Client: One arginine stands out at this site, sitting in a target loop and paired with aspartates from my nanobody's CDR3. The target is antibiotic biosynthesis monooxygenase from Kouleothrix sp.

Target sequence: MIALTVSIEVLPEHIDAFIAATLANAHGARSEPGNLRFDVLRAEDNPQHFTLYEVYASAEALAAHRETPHYQRWLADVTPWMARPRTRVISQLLFFGDAAIH

Starting nanobody: QVQLVESGGGLVQAGGSLRLSCAASGSIISRNFTGWYRQAPGKQRELVAAIFPNGSTIYADSVKGRFTISRDNAKNTVYLQMNSLKPGDTAVYYCNLLEDGRYTDNNYWGQGTQVTVSS

The two are predicted to dock like this:
């Protein structure tokens, strides 16, 4: 399993559009057979800062995500709204929490 | 490190055509997301068209059927063919290239080329 923590800074005038586009991508990602988690977080003390927490079954599953229409639409839409290039931390899963109702 | 040079903008009458070119330094067009964005005065920069490494394309609804994005990997160049131009297409057009890195993306923008469509 591959876990990603993605950090994104969003220009203030684009925050609402970024949220909408990113939630659409999140719903698409959750339909992928190789996606195990896709969380969208907004920092309370910096409302321009977002964290995406993503878990994929394998490197191949992550590569497949990047070929999907919902990811490609997201990337094309949000690229001009980022204040700087997004960054990632790649992590080992030491404990995988389940969804609250599952 | 990557430089993007746009060309092909200018003044054209409504109904006319222009072809924009974006030449990249280095052989990176085939391996990366590339796209065209535009910004009219007083408006936000918006997607026009994009092309992905696998050849998939995306168009803004306002340009579908009129604009075509393409690339020539041997020339390391991305094109935007703009047909049936309307005054509402008047904007500065920017080329974008995004290298999707393992830890950090590299995001490159050209300086822009003006397109003016007169009625």
């Amino acid at each position: 399993m591959i876990a990603l923590t993605v950090s994104i800074e969003v220009l203030p005038e684009h925050i609402d559009a970024f949220i909408a586009a990113t939630l659409a991508n999140a719903h698409g990602a959750r339909s992928e057979p190789g996606n195990l988690r896709f969380d969208v977080l907004r920092a309370e003390d910096n409302p321009q800062h977002f964290t995406l927490y993503e878990v994929y079954a394998s490197a191949e599953a992550l590569a497949a995500h990047r070929e999907t229409p919902h990811y490609q639409r997201w990337l094309a839409d949000v690229t001009p709204w980022m204040a700087r290039p997004r960054t990632r931390v790649i992590s080992q899963l030491l404990f995988f929490g389940d969804a609250a109702i599952h | 490190q990557v430089q993007l040079v746009e060309s092909g903008g200018g003044l054209v009458q409504a109904g006319g055509s222009l072809r924009l070119s974006c030449a990249a330094s280095g052989s990176i067009i085939s391996r990366n997301f590339t796209g065209w964005y535009r910004q009219a005065p007083g408006k936000q920069r918006e997607l026009v068209a994009a092309i992905f490494p696998n050849g998939s394309t995306i168009y803004a609804d306002s340009v579908k059927g009129r604009f075509t994005i393409s690339r020539d990997n041997a020339k390391n160049t991305v094109y935007l063919q703009m047909n049936s131009l309307k005054p509402g297409d008047t904007a500065v057009y920017y080329c974008n290239l995004l290298e999707d890195g393992r830890y950090t993306d590299n995001n490159y923008w050209g300086q822009g080329t003006q397109v003016t469509v007169s009625s």

Consultant: That is the target's R86, with each chain numbered sequentially, not by an antibody scheme. Every structure and outcome here is computed, and none is measured. Swaps always refer to the nanobody, and each round is compared with the current lead.

Client: Would you expect L98V to loosen the nanobody's hold?

Consultant: No, it is predicted to tighten it. In CDR3, leucine rests against target L75, whereas valine only grazes target T79, and the binder's D100 loses its salt bridge to target R88. These contacts don't explain the gain, but V98 enters the current lead.

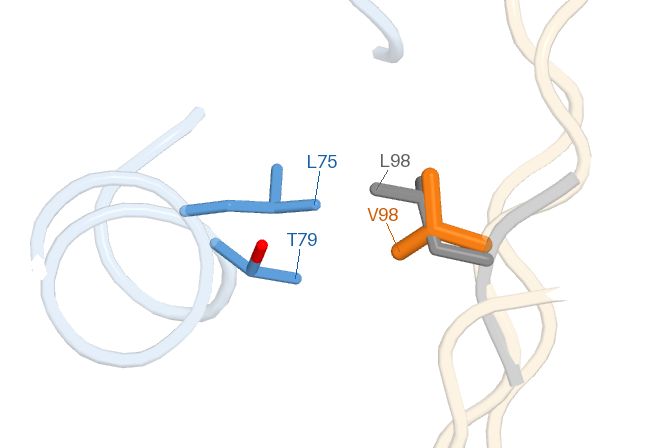
L98V near target L75 and T79, with the old side chain gray, the new one orange and target residues blue. Here and below, any dashes link polar atoms that lie close in one sampled model; the text goes by what most predictions agree on, which may be fewer bonds.

Client: Does F33M+S56N+Y103H strengthen or weaken the complex?

Consultant: It strengthens the modelled complex. M33 in CDR1 covers target L75 and A76 as phenylalanine does, and H103 in CDR3 keeps the backbone pairing with target R88. In CDR2, N56 hydrogen-bonds to target Q72, which serine only brushes. No swap can take sole credit, and all three carry forward.

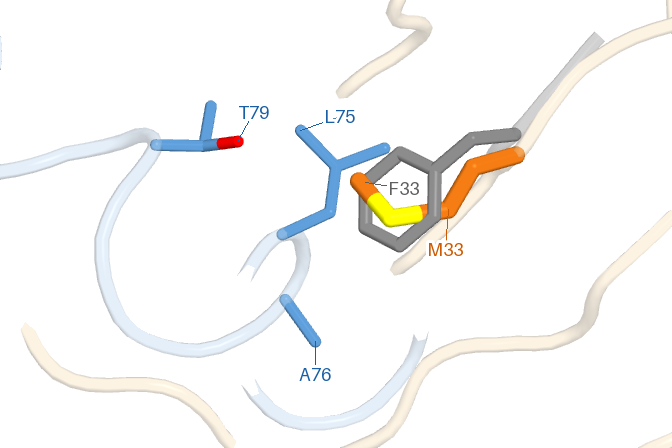
F33M beside target L75, A76 and T79.

Client: Before I order V98L, does it hurt binding?

Consultant: No, it is predicted to be essentially neutral. Position 98 trades target T79 for L75, while the binder's N54 loses target E67. Valine's earlier advantage seems to depend on its surroundings. V98 stays.

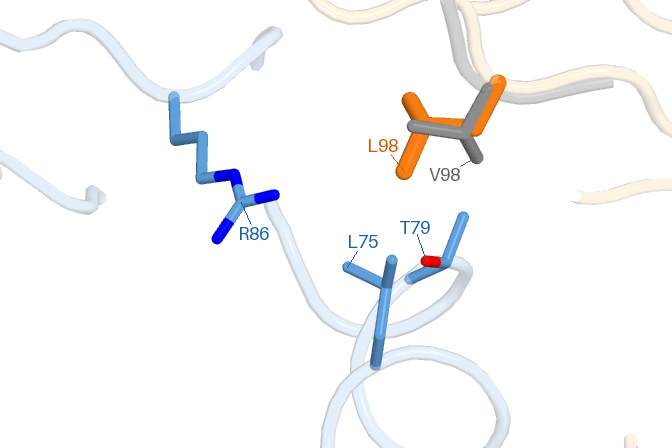
V98L with target L75, T79 and R86.

Client: For binding, is H103Q an upgrade or a downgrade?

Consultant: A sideways move in the predictions. Both residues pair with target R88 through the backbone, which probably makes the side chain secondary. H103 stays.

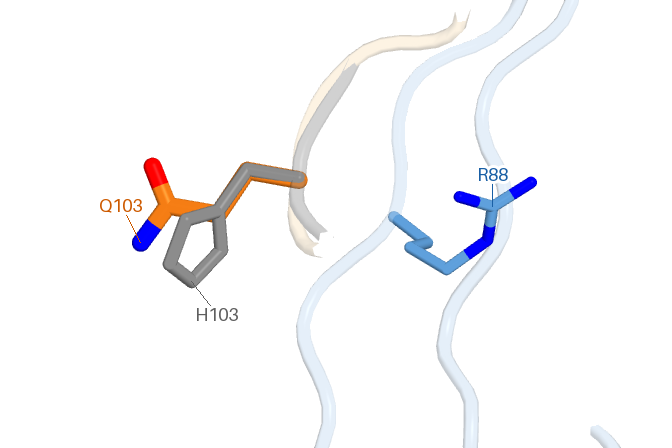
H103Q next to target R88.

Client: Does F52Y+Y59A+G101E push affinity up or down?

Consultant: Predicted affinity goes far down. In CDR2, Y52 keeps phenylalanine's contact with target Q72 and adds a hydrogen bond to its backbone, while A59 loses tyrosine's backbone bond to target R73. In CDR3, E101 retains glycine's backbone bond to target R88. The blame can't be divided, and none carries forward.

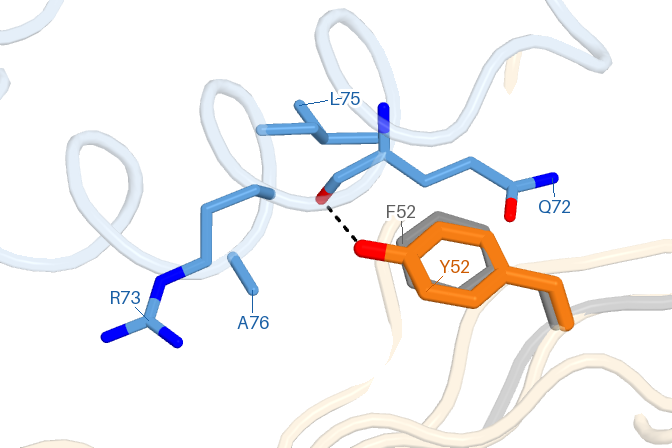
F52Y among target Q72, R73, L75 and A76.

Client: Would you expect N54R to loosen the hold?

Consultant: No, the computed hold is unchanged. This CDR2 position exchanges a hydrogen bond to target E67 for a salt bridge. The charges match, but the cost of shedding water may cancel the benefit. N54 stays.

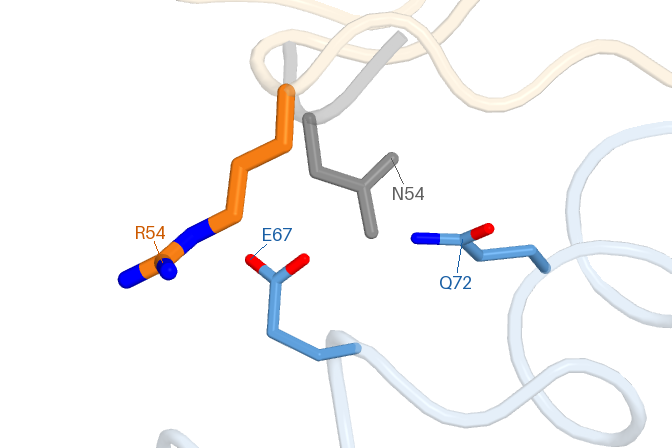
N54R near target E67 and Q72.

Client: Does F52L strengthen or weaken the complex?

Consultant: It greatly weakens the predicted complex. Leucine still meets target Q72, but the binder's N56 loses its hydrogen bond there, and N54 no longer lies against target E67. I infer that the flat ring helps seat CDR2 on this helical face. F52 stays.

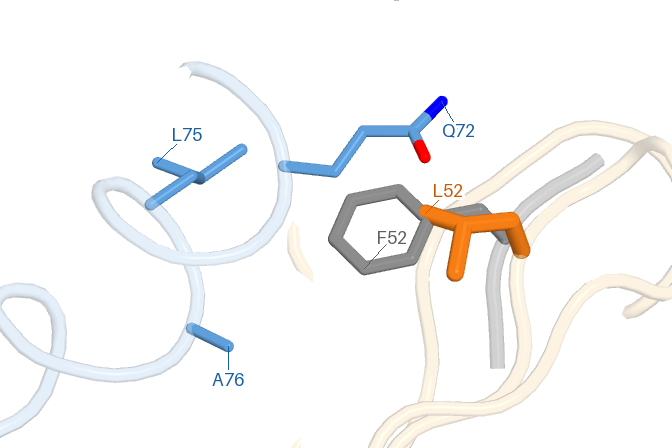
F52L facing target Q72, L75 and A76.

Client: Before M33W goes on the order sheet, does it hurt binding?

Consultant: Yes, predicted binding suffers badly. Tryptophan keeps methionine's contacts with target L75 and A76 and reaches T79, which the binder's V98 then loses. The patch is hydrophobic, but the double ring probably crowds it. M33 stays.

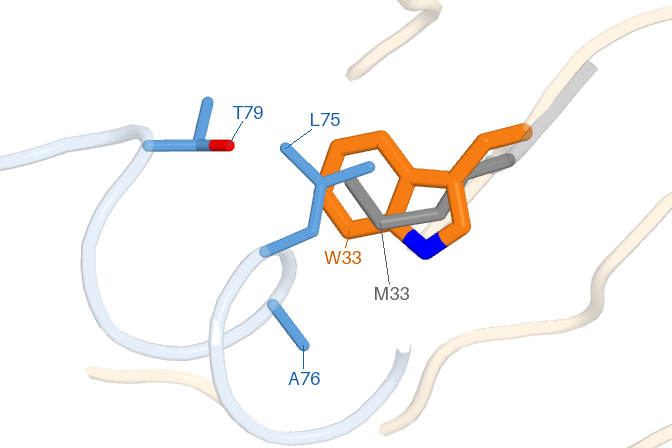
M33W against target L75, A76 and T79.

Client: Is D100L an upgrade or a downgrade for binding?

Consultant: A predicted upgrade. This CDR3 aspartate forms salt bridges with target R66 and R86, whereas leucine simply leans on R66. Arginine has a hydrocarbon stem, and covering it may be cheaper than stripping water from a carboxylate. L100 joins the current lead, although the binder's N54 slips off target E67 and V98 off target T79.

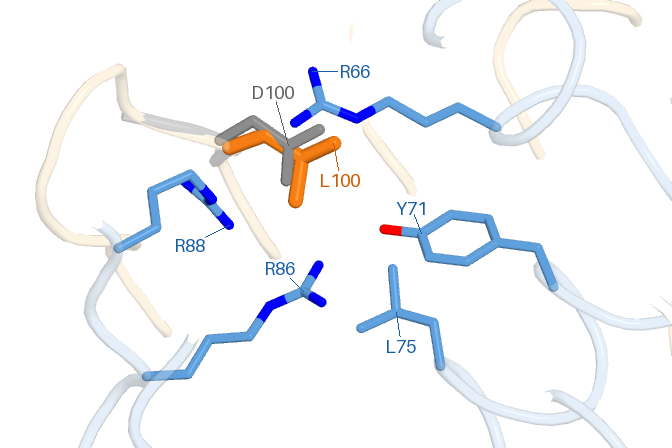
D100L amid target R66, Y71, L75, R86 and R88.

Client: On this background, does N54R push affinity up or down?

Consultant: Neither direction, by the predictions. Asparagine now only skims target E67 and Q72. Arginine makes a salt bridge with E67, while the binder's I58 loses target Q72. The ion pair again brings no net gain, so N54 stays.

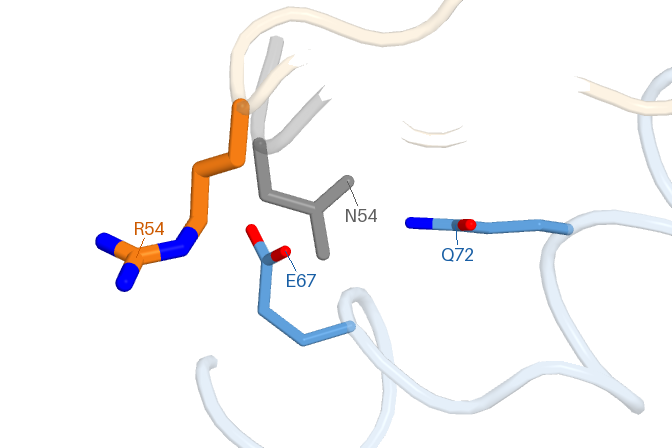
N54R with target E67 and Q72.

Client: Would you expect G101F to loosen the hold?

Consultant: Yes, the modelled hold loosens. The backbone bond to target R88 survives, but the binder's L100 leaves target R66 and T104 leaves target T87. Glycine may permit a loop shape that larger residues disturb. G101 stays.

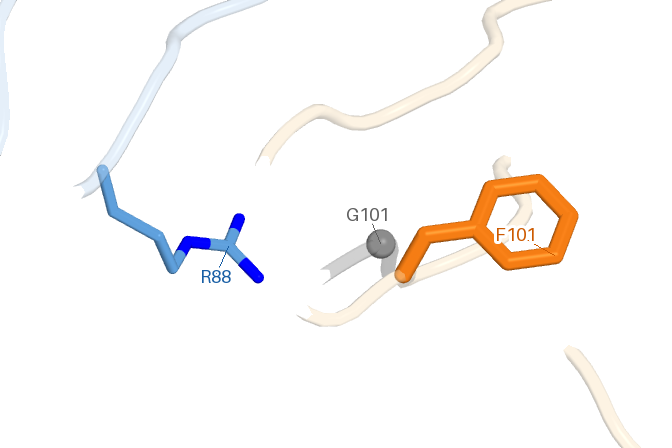
G101F beside target R88.

Client: Does D105S strengthen or weaken the complex?

Consultant: It is predicted to do neither. This CDR3 aspartate pairs backbones with target R86 and forms salt bridges with R86 and R88. Serine touches both and hydrogen-bonds to the R86 backbone. The binder's G101 and H103 lose their bonds to target R88, perhaps offset by new contacts, such as V98 with target L75. D105 stays.

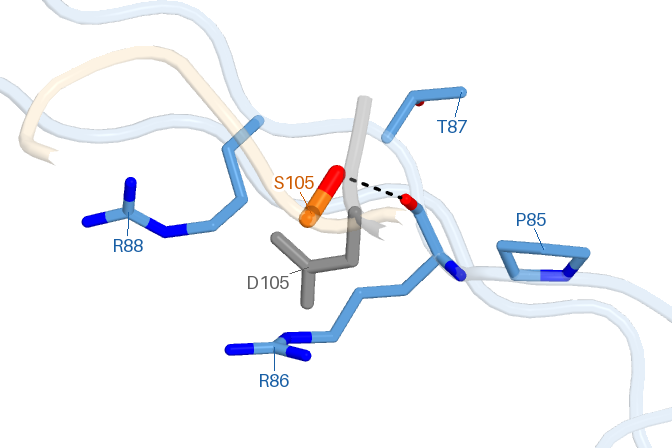
D105S alongside target P85, R86, T87 and R88.

Client: Before I order Y59F, does it hurt binding?

Consultant: No, the computed effect is essentially neutral. Either residue bonds to target R73 through its backbone, so the hydroxyl looks dispensable. Y59 stays.

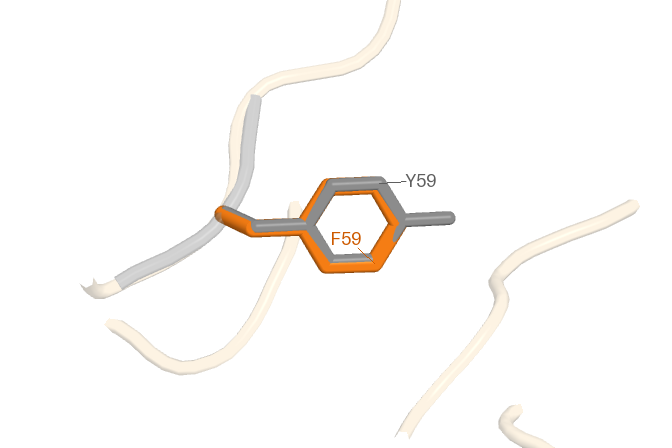
Y59F, with no target residue close enough to be drawn.

Client: For binding, is D105T an upgrade or a downgrade?

Consultant: A large predicted downgrade. Threonine keeps the backbone pairing with target R86 and hydrogen-bonds to that residue, but the salt bridges go. The binder's G101 also loses its bond to target R88, and R102 leaves target I90. Since serine is tolerated, I suspect threonine's branched shape more than the missing charge. D105 stays.

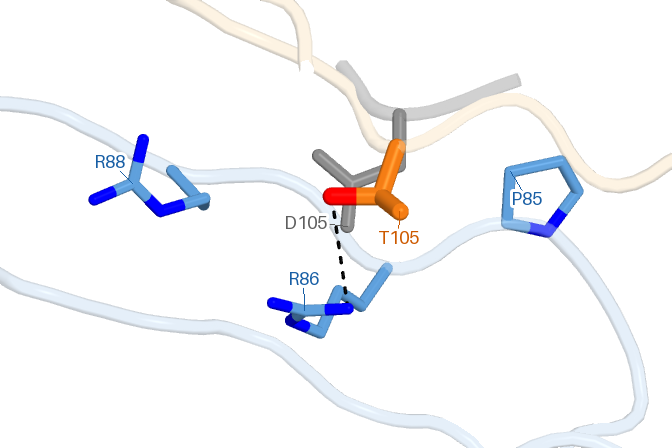
D105T near target P85, R86 and R88.

Client: What is your opinion of N107Y, affinity up or down?

Consultant: Predicted affinity seems to go neither way. This CDR3 asparagine rests on target P85, and tyrosine extends to T79 as well, without evident benefit. N107 stays.

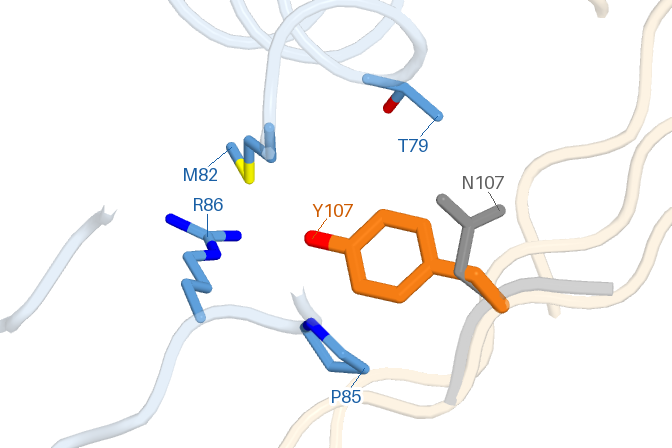
N107Y with target T79, M82, P85 and R86.

Client: Would you expect I58V+L100I+T104V to loosen the hold?

Consultant: No, the predicted hold is unchanged. In CDR2, V58 keeps target R73 and trades Q72 for A76. I100 only grazes target R66 and its surroundings, while V104 meets target T87 as threonine does. These similar shapes may be tolerated, or their effects may cancel. None carries forward.

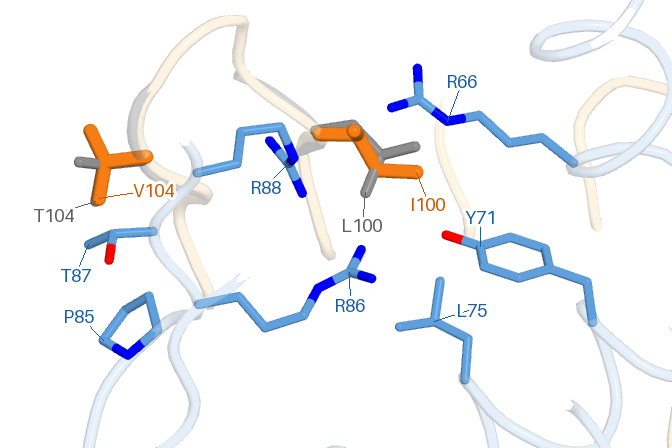
L100I+T104V among target R66, Y71, L75, P85, R86, T87 and R88.

Client: Does N56R strengthen or weaken the complex?

Consultant: Neither, in the model. Arginine keeps a hydrogen bond to target Q72, reaches P69 and bonds to the E67 backbone, while the binder's I58 loses target Q72. Ordering a long, flexible side chain may cost what it earns. N56 stays.

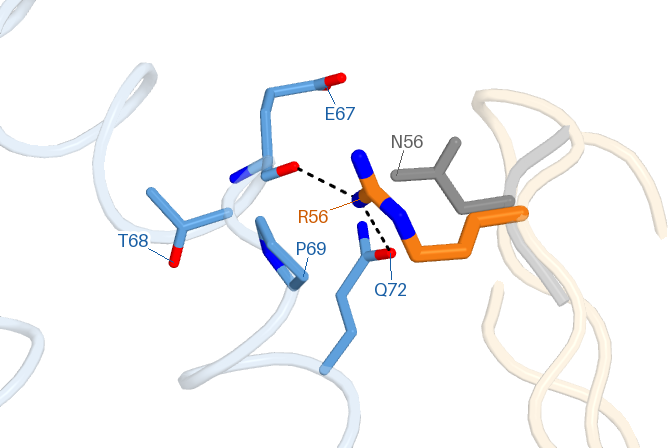
N56R near target E67, T68, P69 and Q72.

Client: Before D105L goes on the order sheet, does it hurt binding?

Consultant: Yes, predicted binding suffers severely. The variant cannot be placed reliably on the target, so there are no new contacts to read. Leucine presumably fits poorly where aspartate meets target R86 and R88, being branched and lacking a polar group. D105 stays.

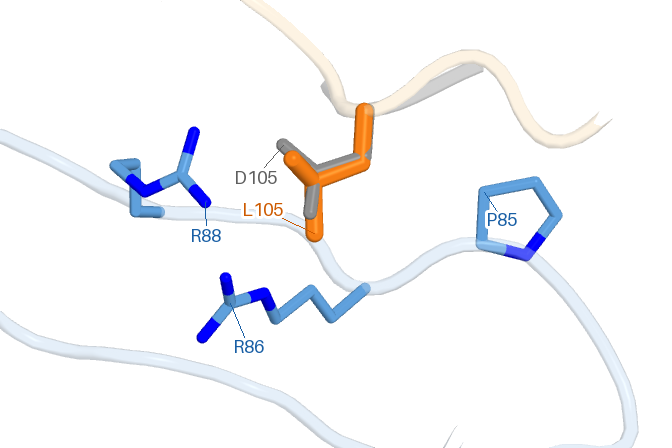
D105L laid onto the earlier design's pose, with target P85, R86 and R88.

Client: Which design comes out best overall?

Consultant: The current lead, F33M+S56N+L98V+D100L+Y103H. It is predicted to bind far better than the starting nanobody, with a confidently modelled interface.

Final sequence: QVQLVESGGGLVQAGGSLRLSCAASGSIISRNMTGWYRQAPGKQRELVAAIFPNGNTIYADSVKGRFTISRDNAKNTVYLQMNSLKPGDTAVYYCNLVELGRHTDNNYWGQGTQVTVSS

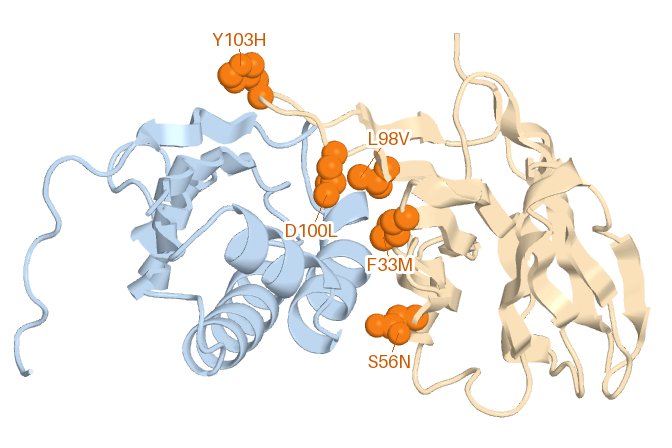
The whole final complex, target pale blue and binder pale orange, with side chains that differ from the start as orange spheres.

Client: So what does this target want from a binder?

Consultant: The predictions favor a fit to two surfaces. On the target's helical face, L75 and A76 suit a moderately sized hydrophobic residue such as the binder's M33, and target Q72 suits the ring of F52, with a hydrogen-bonding partner at binder position 56. Framework residues Y37, L47 and W109 cover target A76 and P80.

Along target R86 to I90, the predictions favor CDR3 backbone pairing, with glycine at binder position 101 and a small polar residue, aspartate or serine, at 105. Despite the nearby arginines, binder position 100 does better with leucine against target R66 than with aspartate.

They disfavor tryptophan at binder position 33, leucine at 52, phenylalanine at 101, and threonine or leucine at 105. Extra contacts from arginine at 54 or 56, or tyrosine at 107, bring no predicted gain.